Substitutions in a minibinder against a hemerythrin-like protein

The target was a hemerythrin-like domain-containing protein from Eubacteriales.

Target sequence: MIQWEKQYELGIKSIDDQHRRLIEITSDLSVLLTEAAYGEDIYDRMVEIIQALTNYTVYHFKFEEELFEKLNFEFKEKHILEHNNLIAEIEKLDLRAVDEDQITYGKKILKFLITWVFKHISGSDVLYRDLFIENGIA

Starting binder sequence: QFNIFDLLLALFKLMLQVYLMDDDDDEDELEEFMEEFEEIFEEIRRRFGDGDDPEEVEEFMEEAEEMFDDFIEAKKAQ

Structure prediction before any mutation:
């Protein structure tokens, strides 16, 4: 389980809390894969975690996009497109189309999700952090 | 203060635990793998800045992913 650290935070509590939540849901998959018994059928639990991540990501992206509109962020159309592309990537995951056992496939999904979440979080600092702070977003 | 590479290291350690858990590995052996990985990660990190440049972050991410894959392959071949 990942320990959330101060140096992961942009300094905007609402955004930082939501980024932390994205990481926590992603970590739930790692816990599932670590704790699953040999031969255990984990399909339904993986689907639940992926659905929870998708639902929270839609919420989180809508939260950011509403702030982009409110503050007339210069690059909002580009970031809305990037948000849509990220959602499309996770929605295309096909948990039933596997040649491998569920644990091995789950490890590949975990790596994909970590890369996916990191790309979003790392992109946020450069593009909107200062704008949001200057406008009192908390 | 904000250090995106520290987050990436933490995420890679999460993956290491999952990828390397599957044998009779004990807690001490996993900890040794984590320390070894962190040393390699930090060697790569020294060639990059502090995370202000998105192109540099993407380039680092690509190198770190390749290093992660190589590290896993090497440990499973033992």
């Amino acid at each position: 389980m990942i320990q959330w650290e101060k140096q992961y935070e942009l300094g905007i509590k609402s955004i930082d809390d939501q980024h932390r939540r994205l990481i926590e849901i992603t970590s739930d998959l790692s816990v599932l894969l670590t704790e699953a018994a040999y031969g255990e059928d984990i399909y339904d639990r993986m689907v639940e975690i992926i659905q929870a991540l998708t639902n929270y990501t839609v919420y989180h992206f809508k939260f950011e996009e509403e702030l982009f509109e409110k503050l007339n962020f210069e690059f909002k159309e580009k970031h809305i497109l990037e948000h849509n592309n990220l959602i499309a990537e996770i929605e295309k995951l096909d948990l039933r189309a596997v040649d491998e056992d569920q644990i091995t496939y789950g490890k590949k999904i975990l790596k994909f999700l970590i890369t996916w979440v990191f790309k979003h979080i790392s992109g946020s600092d450069v593009l909107y952090r200062d704008l949001f702070i200057e406008n009192g977003i908390a | 203060q904000f250090n995106i590479f520290d987050l990436l290291l933490a995420l890679f350690k999460l993956m290491l635990q999952v990828y390397l858990m599957d044998d009779d590995d004990d807690e001490d052996e996993l900890e040794e793998f984590m320390e070894e990985f962190e040393e390699i990660f930090e060697e790569i990190r020294r060639r990059f800045g502090d995370g202000d440049d998105p192109e540099e972050v993407e380039e680092f991410m690509e190198e770190a992913e390749e290093m992660f894959d190589d590290f896993i392959e090497a440990k499973k071949a033992q």

All structures and binding changes were computed, and none was checked by measurement.

Versus the starting design, the first baseline, the binder variant L11->Q/M15->L/D69->Q was predicted to bind far worse. In the binder's first helix, L11 had rested against target I2, I114 and F118; glutamine kept only F118 of these and hydrogen-bonded to target S122. Binder L15 lost methionine's contacts with target L110 and K111, Q69 lost the salt bridge to that lysine, and the pose shifted. A polar amide probably suited the hydrophobic patch poorly, though its effect was not isolated.

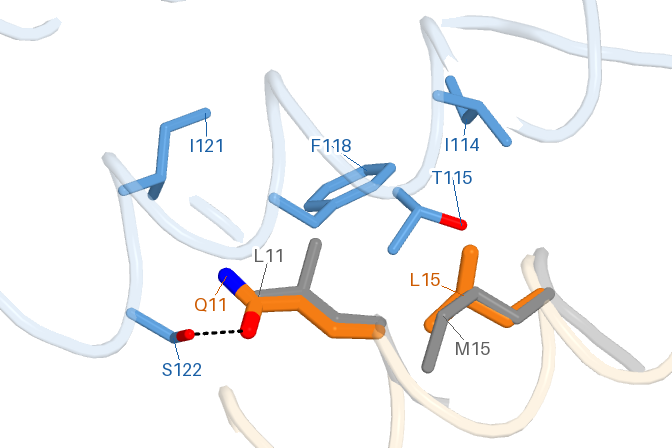
L11->Q/M15->L, with the old binder overlaid on the new pose, old side chains gray, new ones orange, and target I114, T115, F118 and S122 blue. Only one of the repeated predictions is pictured each time, with dashes for its possible hydrogen bonds; the text goes by what most predictions agree on, which may be fewer bonds.

The main point about D6->E/D52->Q/D69->S was that it left predicted binding about the same. The binder gave up contact with target Q7 and the salt bridge to target K111, but shed a negative charge near target D125. These effects may have cancelled, although a different pose complicated the comparison.

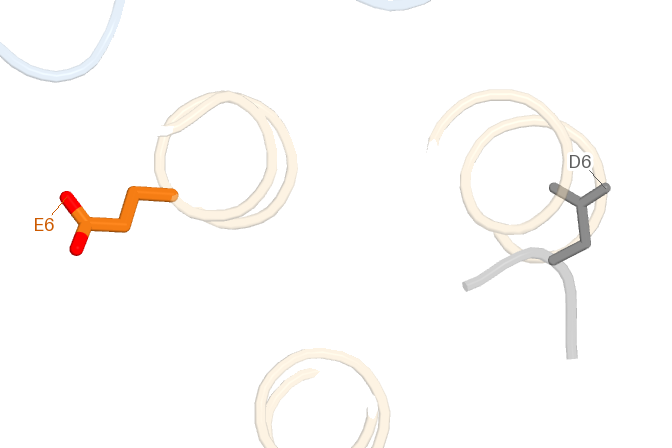
D6->E, with the old binder overlaid on the new pose and no target residue close enough to draw.

The I4->P variant, set against the baseline, was a stronger predicted binder. Isoleucine had touched target F118, I121 and S122. Proline kept only F118, while binder F2 gained target I121, S122 and V126. Proline often fits well at the start of a helix, and here it may have helped seat the nearby aromatic ring. This became the baseline.

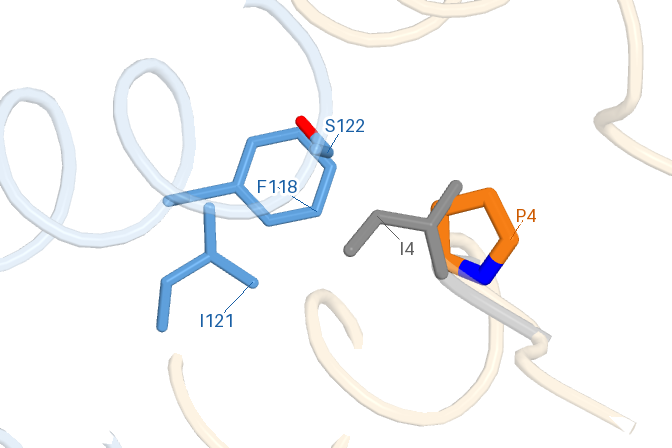
I4->P beside target F118, I121 and S122.

Compared with that baseline, F2->I/P4->V/L14->E was predicted to bind about equally well. Isoleucine retained most of the loop phenylalanine's contacts, and valine lay against target F118 and S122. Binder L14 had touched target S27; glutamate hydrogen-bonded to target S27, S30 and the I2 backbone, which plausibly offset the cost of a charge at the interface. The baseline stood.

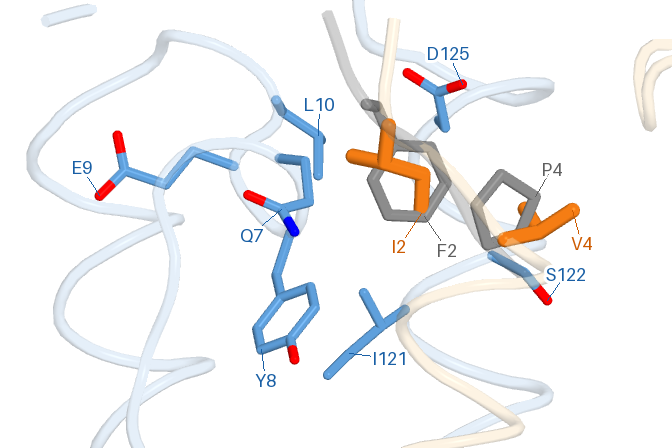
F2->I/P4->V near target Y8, E9, L10, I121, S122 and D125.

The finding for M61->F was that it left the modelled interaction about as strong. In the binder's third helix, the ring kept methionine's contacts with target T115 and F118 and added K119. Binder E65 lost its hydrogen bond to target T115, perhaps offsetting that gain. The substitution was not kept.

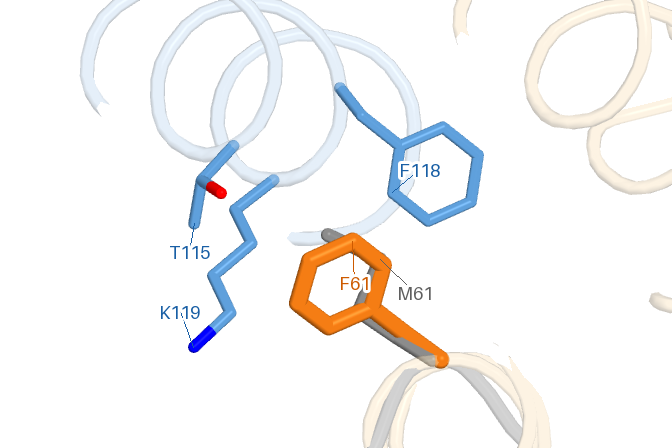
M61->F beside target T115, F118 and K119.

The A10->M/M21->V/M61->F variant was a stronger predicted binder than the baseline. Binder A10 had touched target I2, whereas the longer methionine reached target Y8 and I23. Binder V21 lost steady contact with target T34, and F61 again reached target K119. Since M61->F alone had been neutral, better hydrophobic filling by M10 was a plausible contributor, but an unproven one. All three were carried forward.

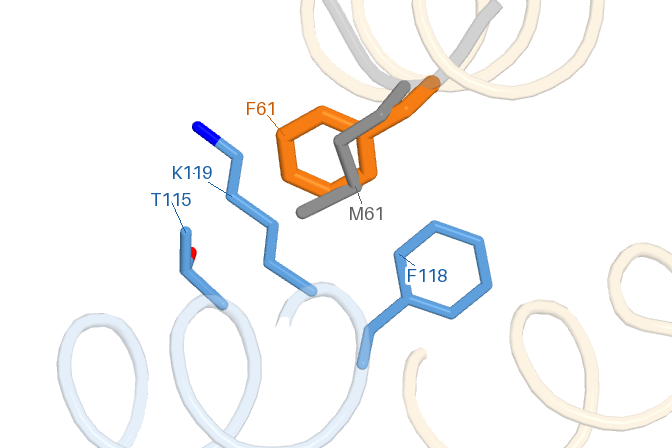
M61->F with target T115, F118 and K119.

Versus the new baseline, F2->L/L7->E/L14->A was predicted to bind far worse. Binder F2 and L7 had shared target Y8 and I121, and binder L14 had met target S27 and I114. The variant could not be placed reliably, so its contacts were unknown. Shrinking two hydrophobic side chains and charging a third presumably undermined the packing.

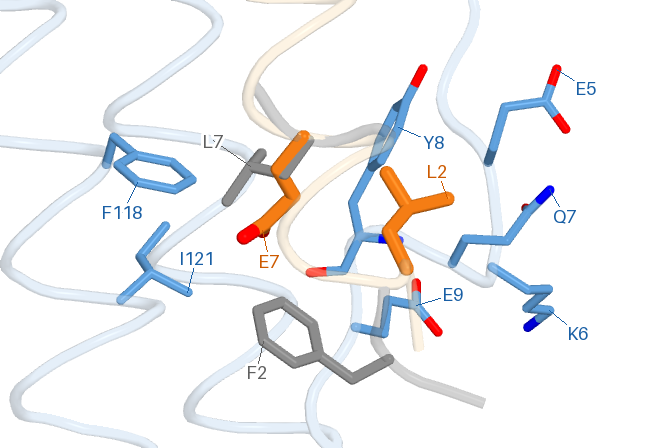
F2->L/L7->E overlaid on the earlier design's pose, near target Q7, Y8, E9, F118 and I121.

What mattered about L11->V/L14->N/D22->V was that it greatly weakened the predicted interaction. The shorter V11 kept target I114 and F118 but no longer reached I23. Binder N14 hydrogen-bonded to target S30 but lost leucine's contacts with S27 and I114, and position 22 lost a glancing contact with target Y38. Binder F2 and L7 also came off target I121, suggesting looser hydrophobic packing overall.

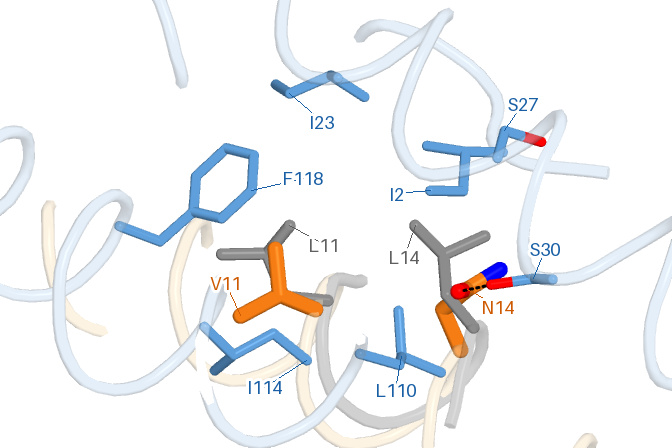
L11->V/L14->N among target I2, I23, S27, S30, I114 and F118.

The L7->S/L14->I/Q17->E variant, set against the baseline, was a much weaker predicted binder. Serine remained near target Y8 and F118 but lost I121. Binder I14 traded leucine's contacts for target I2, and position 17 stayed peripheral. Binder F2 lost target E9, L10 and I121, so a small polar residue at position 7 may have left that ring unsupported.

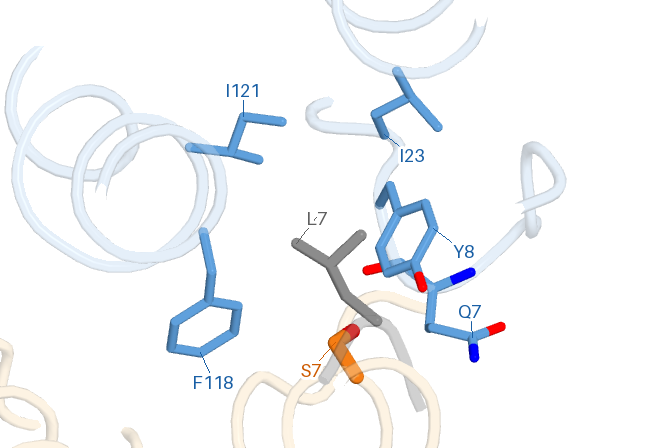
L7->S near target Y8, I23, F118 and I121.

Against the baseline, Q17->E alone was predicted to bind about equally well and was not kept. Glutamine had only grazed target S30, V31 and T34, and glutamate grazed T34. This pointed to binder positions 7 and 14 as likelier sources of the preceding loss.

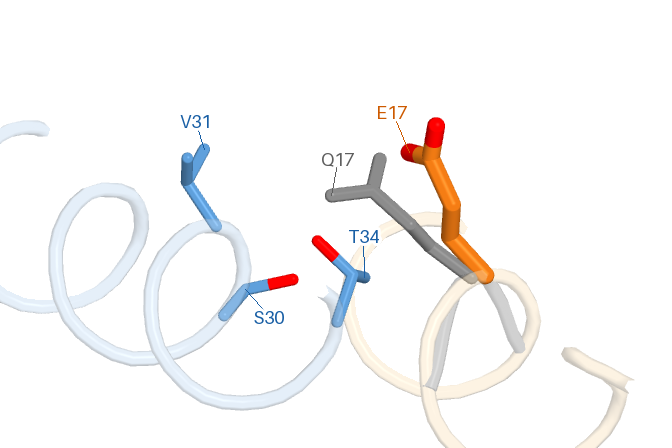
Q17->E near target S30, V31 and T34.

The result for F2->S/L7->M/Q17->F was that it sharply weakened the computed interaction. Serine merely brushed target Q7 through L10, abandoning phenylalanine's contacts with target I121, S122 and V126. Binder M7 kept target Y8 but exchanged F118 and I121 for I23, while binder F17 hardly reached target T34. The added ring apparently could not replace the packing lost near the binder's N terminus.

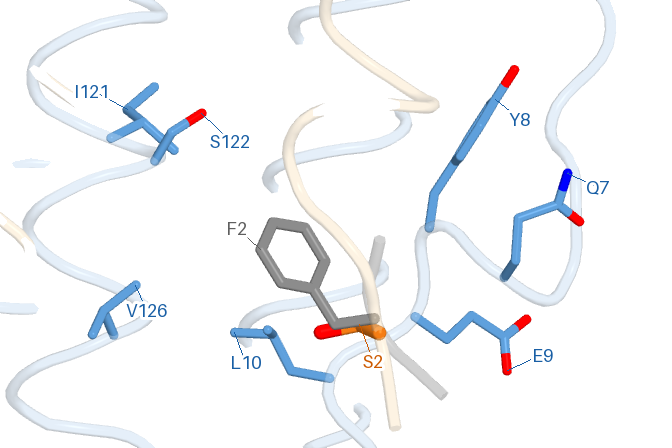
F2->S near target Y8, E9, L10, I121, S122 and V126.

The D25->I variant was predicted to be roughly equivalent to the baseline and was set aside. Neither side chain at this binder loop position made lasting contact with the target.

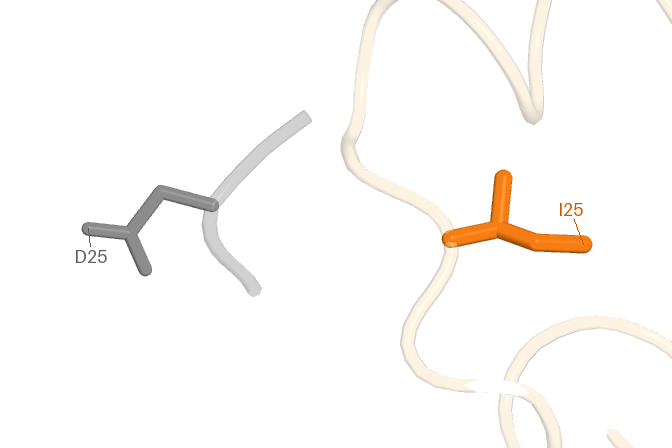
D25->I, with the old binder overlaid on the new pose and no target residue within drawing range.

Versus the baseline, D24->G/D25->I/E65->M was predicted to bind better. Neither loop position held a steady target contact before or after, and M65 lay against target K111 as glutamate had. However, binder D22 gained a salt bridge to target K107 and contact with I103, and binder N3 regained contact with target Q7. A more flexible, less acidic loop may have let D22 settle, though no single substitution could be credited. This became the baseline.

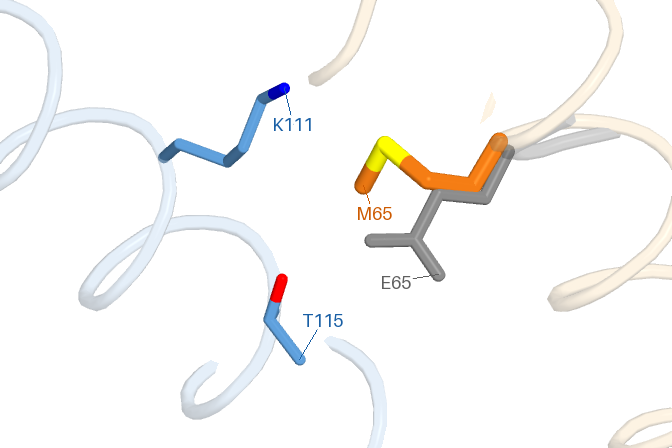
E65->M beside target K111 and T115.

The main point about D6->A/Y19->H/G49->E was that it left predicted binding essentially unchanged. Alanine and histidine still touched target Q7 and K107, respectively, but lost their predecessors' hydrogen bonds; position 49 stayed off the interface. A new hydrogen bond from binder N3 to target Q7 and a salt bridge from binder E62 to target K119 may have compensated. The baseline was retained.

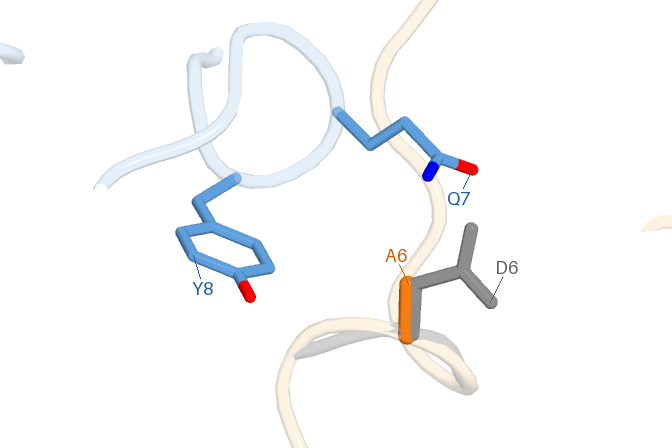
D6->A beside target Q7 and Y8.

The Y19->H/L30->R/G49->E variant, set against the baseline, was a comparable predicted binder and was not adopted. Histidine again lacked tyrosine's hydrogen bond to the target K107 backbone, suggesting that bond was dispensable. Binder R30, in the second helix, newly skimmed target Y38, and E49 found no steady partner.

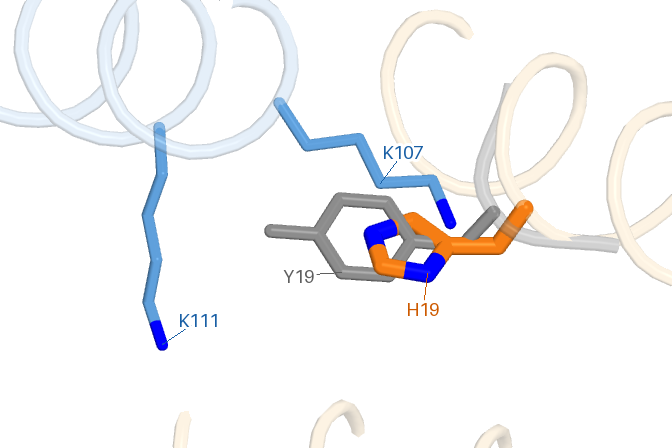
Y19->H near target K107 and K111.

Compared with the baseline, P54->Q was predicted to bind worse. This proline in the binder's third helix had no steady target contact, and glutamine only brushed target S122, G123 and V126. Elsewhere, contacts with target Q7 and I103 were lost. The local contacts did not explain the decline; proline may have helped maintain the binder's shape.

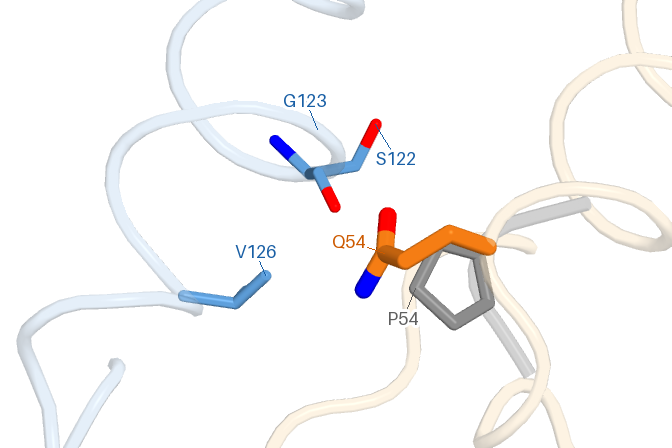
P54->Q near target S122, G123 and V126.

The finding for D6->P/L7->R/D69->N was that it greatly weakened the modelled interaction. Arginine hydrogen-bonded to target H19 and the backbones of Y8 and I121, but lost leucine's contact with F118, while binder F2 lost target Y8, I121 and S122. Proline removed a hydrogen bond to target Q7, and asparagine reduced the salt bridge with target K111 to a hydrogen bond. The new polar bonds apparently did not repay these losses.

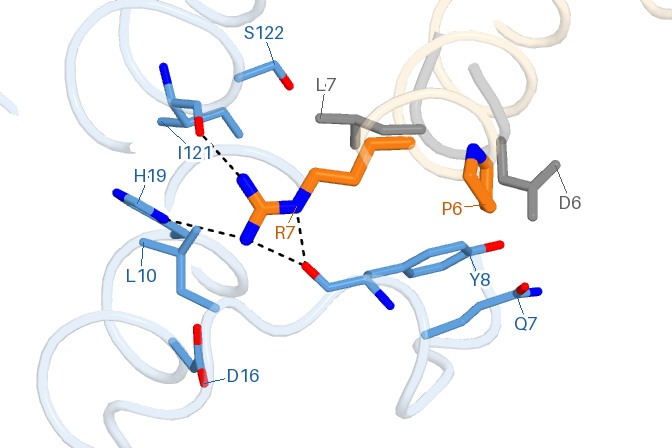
D6->P/L7->R among target Q7, Y8, H19, I121 and S122.

The L9->K/M15->L/I72->V variant was predicted to be about as good a binder as the baseline, which stayed in place. Binder positions 9 and 72 remained off the interface. Leucine kept methionine's contacts with target L110 and K111 but not I114, suggesting that position 15 tolerated another hydrophobic side chain.

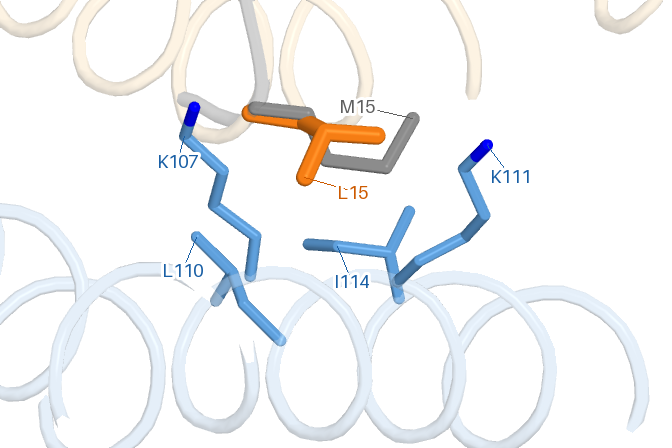
M15->L near target K107, L110, K111 and I114.

Versus the baseline, D6->A/Y19->F/L30->R was predicted to bind about equally well and was not kept. Alanine and phenylalanine preserved contact with target Q7 and K107 without the earlier hydrogen bonds, and arginine again skimmed target Y38. Binder N3 once more gained a hydrogen bond to target Q7, possibly standing in for D6.

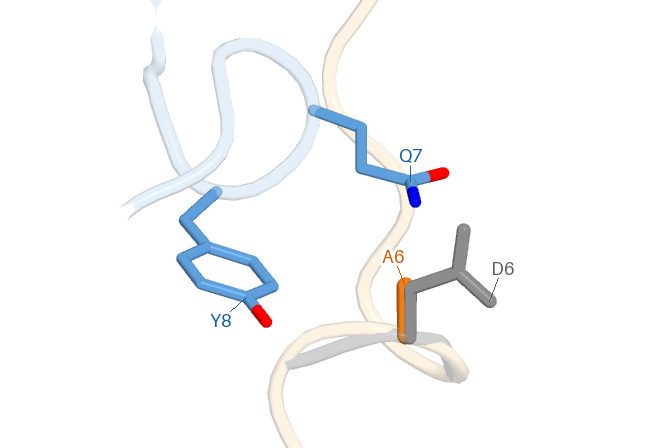
D6->A with target Q7 and Y8.

The best design overall carried I4->P/A10->M/M21->V/D24->G/D25->I/M61->F/E65->M. It had a confidently modelled interface and was predicted to bind far better than the starting design.

Final binder sequence: QFNPFDLLLMLFKLMLQVYLVDDGIDEDELEEFMEEFEEIFEEIRRRFGDGDDPEEVEEFFEEAMEMFDDFIEAKKAQ

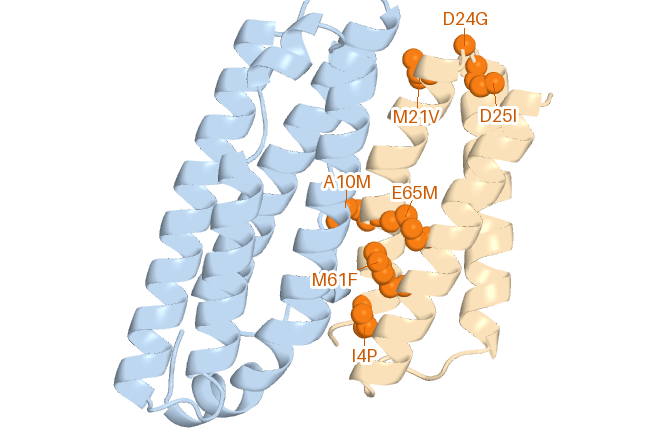
The whole final complex, with the target pale blue, the binder pale orange, and side chains that differ from the start as orange spheres.

The predictions favored a continuous hydrophobic binder face over target Y8, I23, L110, I114, F118 and I121. Binder F2, L7 and L11 appeared to carry it, supported by L8, M10, M15, V18, V57 and F61. Every variant that replaced L7 or L11 was predicted to bind far worse, although each included other substitutions, so leucine remained the safest choice at both. Binder position 2 accepted phenylalanine or isoleucine, and position 15 methionine or leucine. Position 14 accepted leucine or, in one combination, a glutamate bonded to target S27 and S30. Proline at position 4 gave the only predicted gain traced to a single substitution; methionine at 10 and glycine at 24 arrived within favorable combinations.

At the rim, the favored design paired binder D22 and D69 with target K107 and K111, though the D69 bridge was once lost without a net predicted cost. Binder positions 6, 17 and 19 tolerated some change, as did 9, 25, 30, 49 and 72 away from the main interface. The predictions argued against replacing binder P54 with glutamine and against small, polar or charged side chains at positions 2, 7 and 11, even where these formed new hydrogen bonds.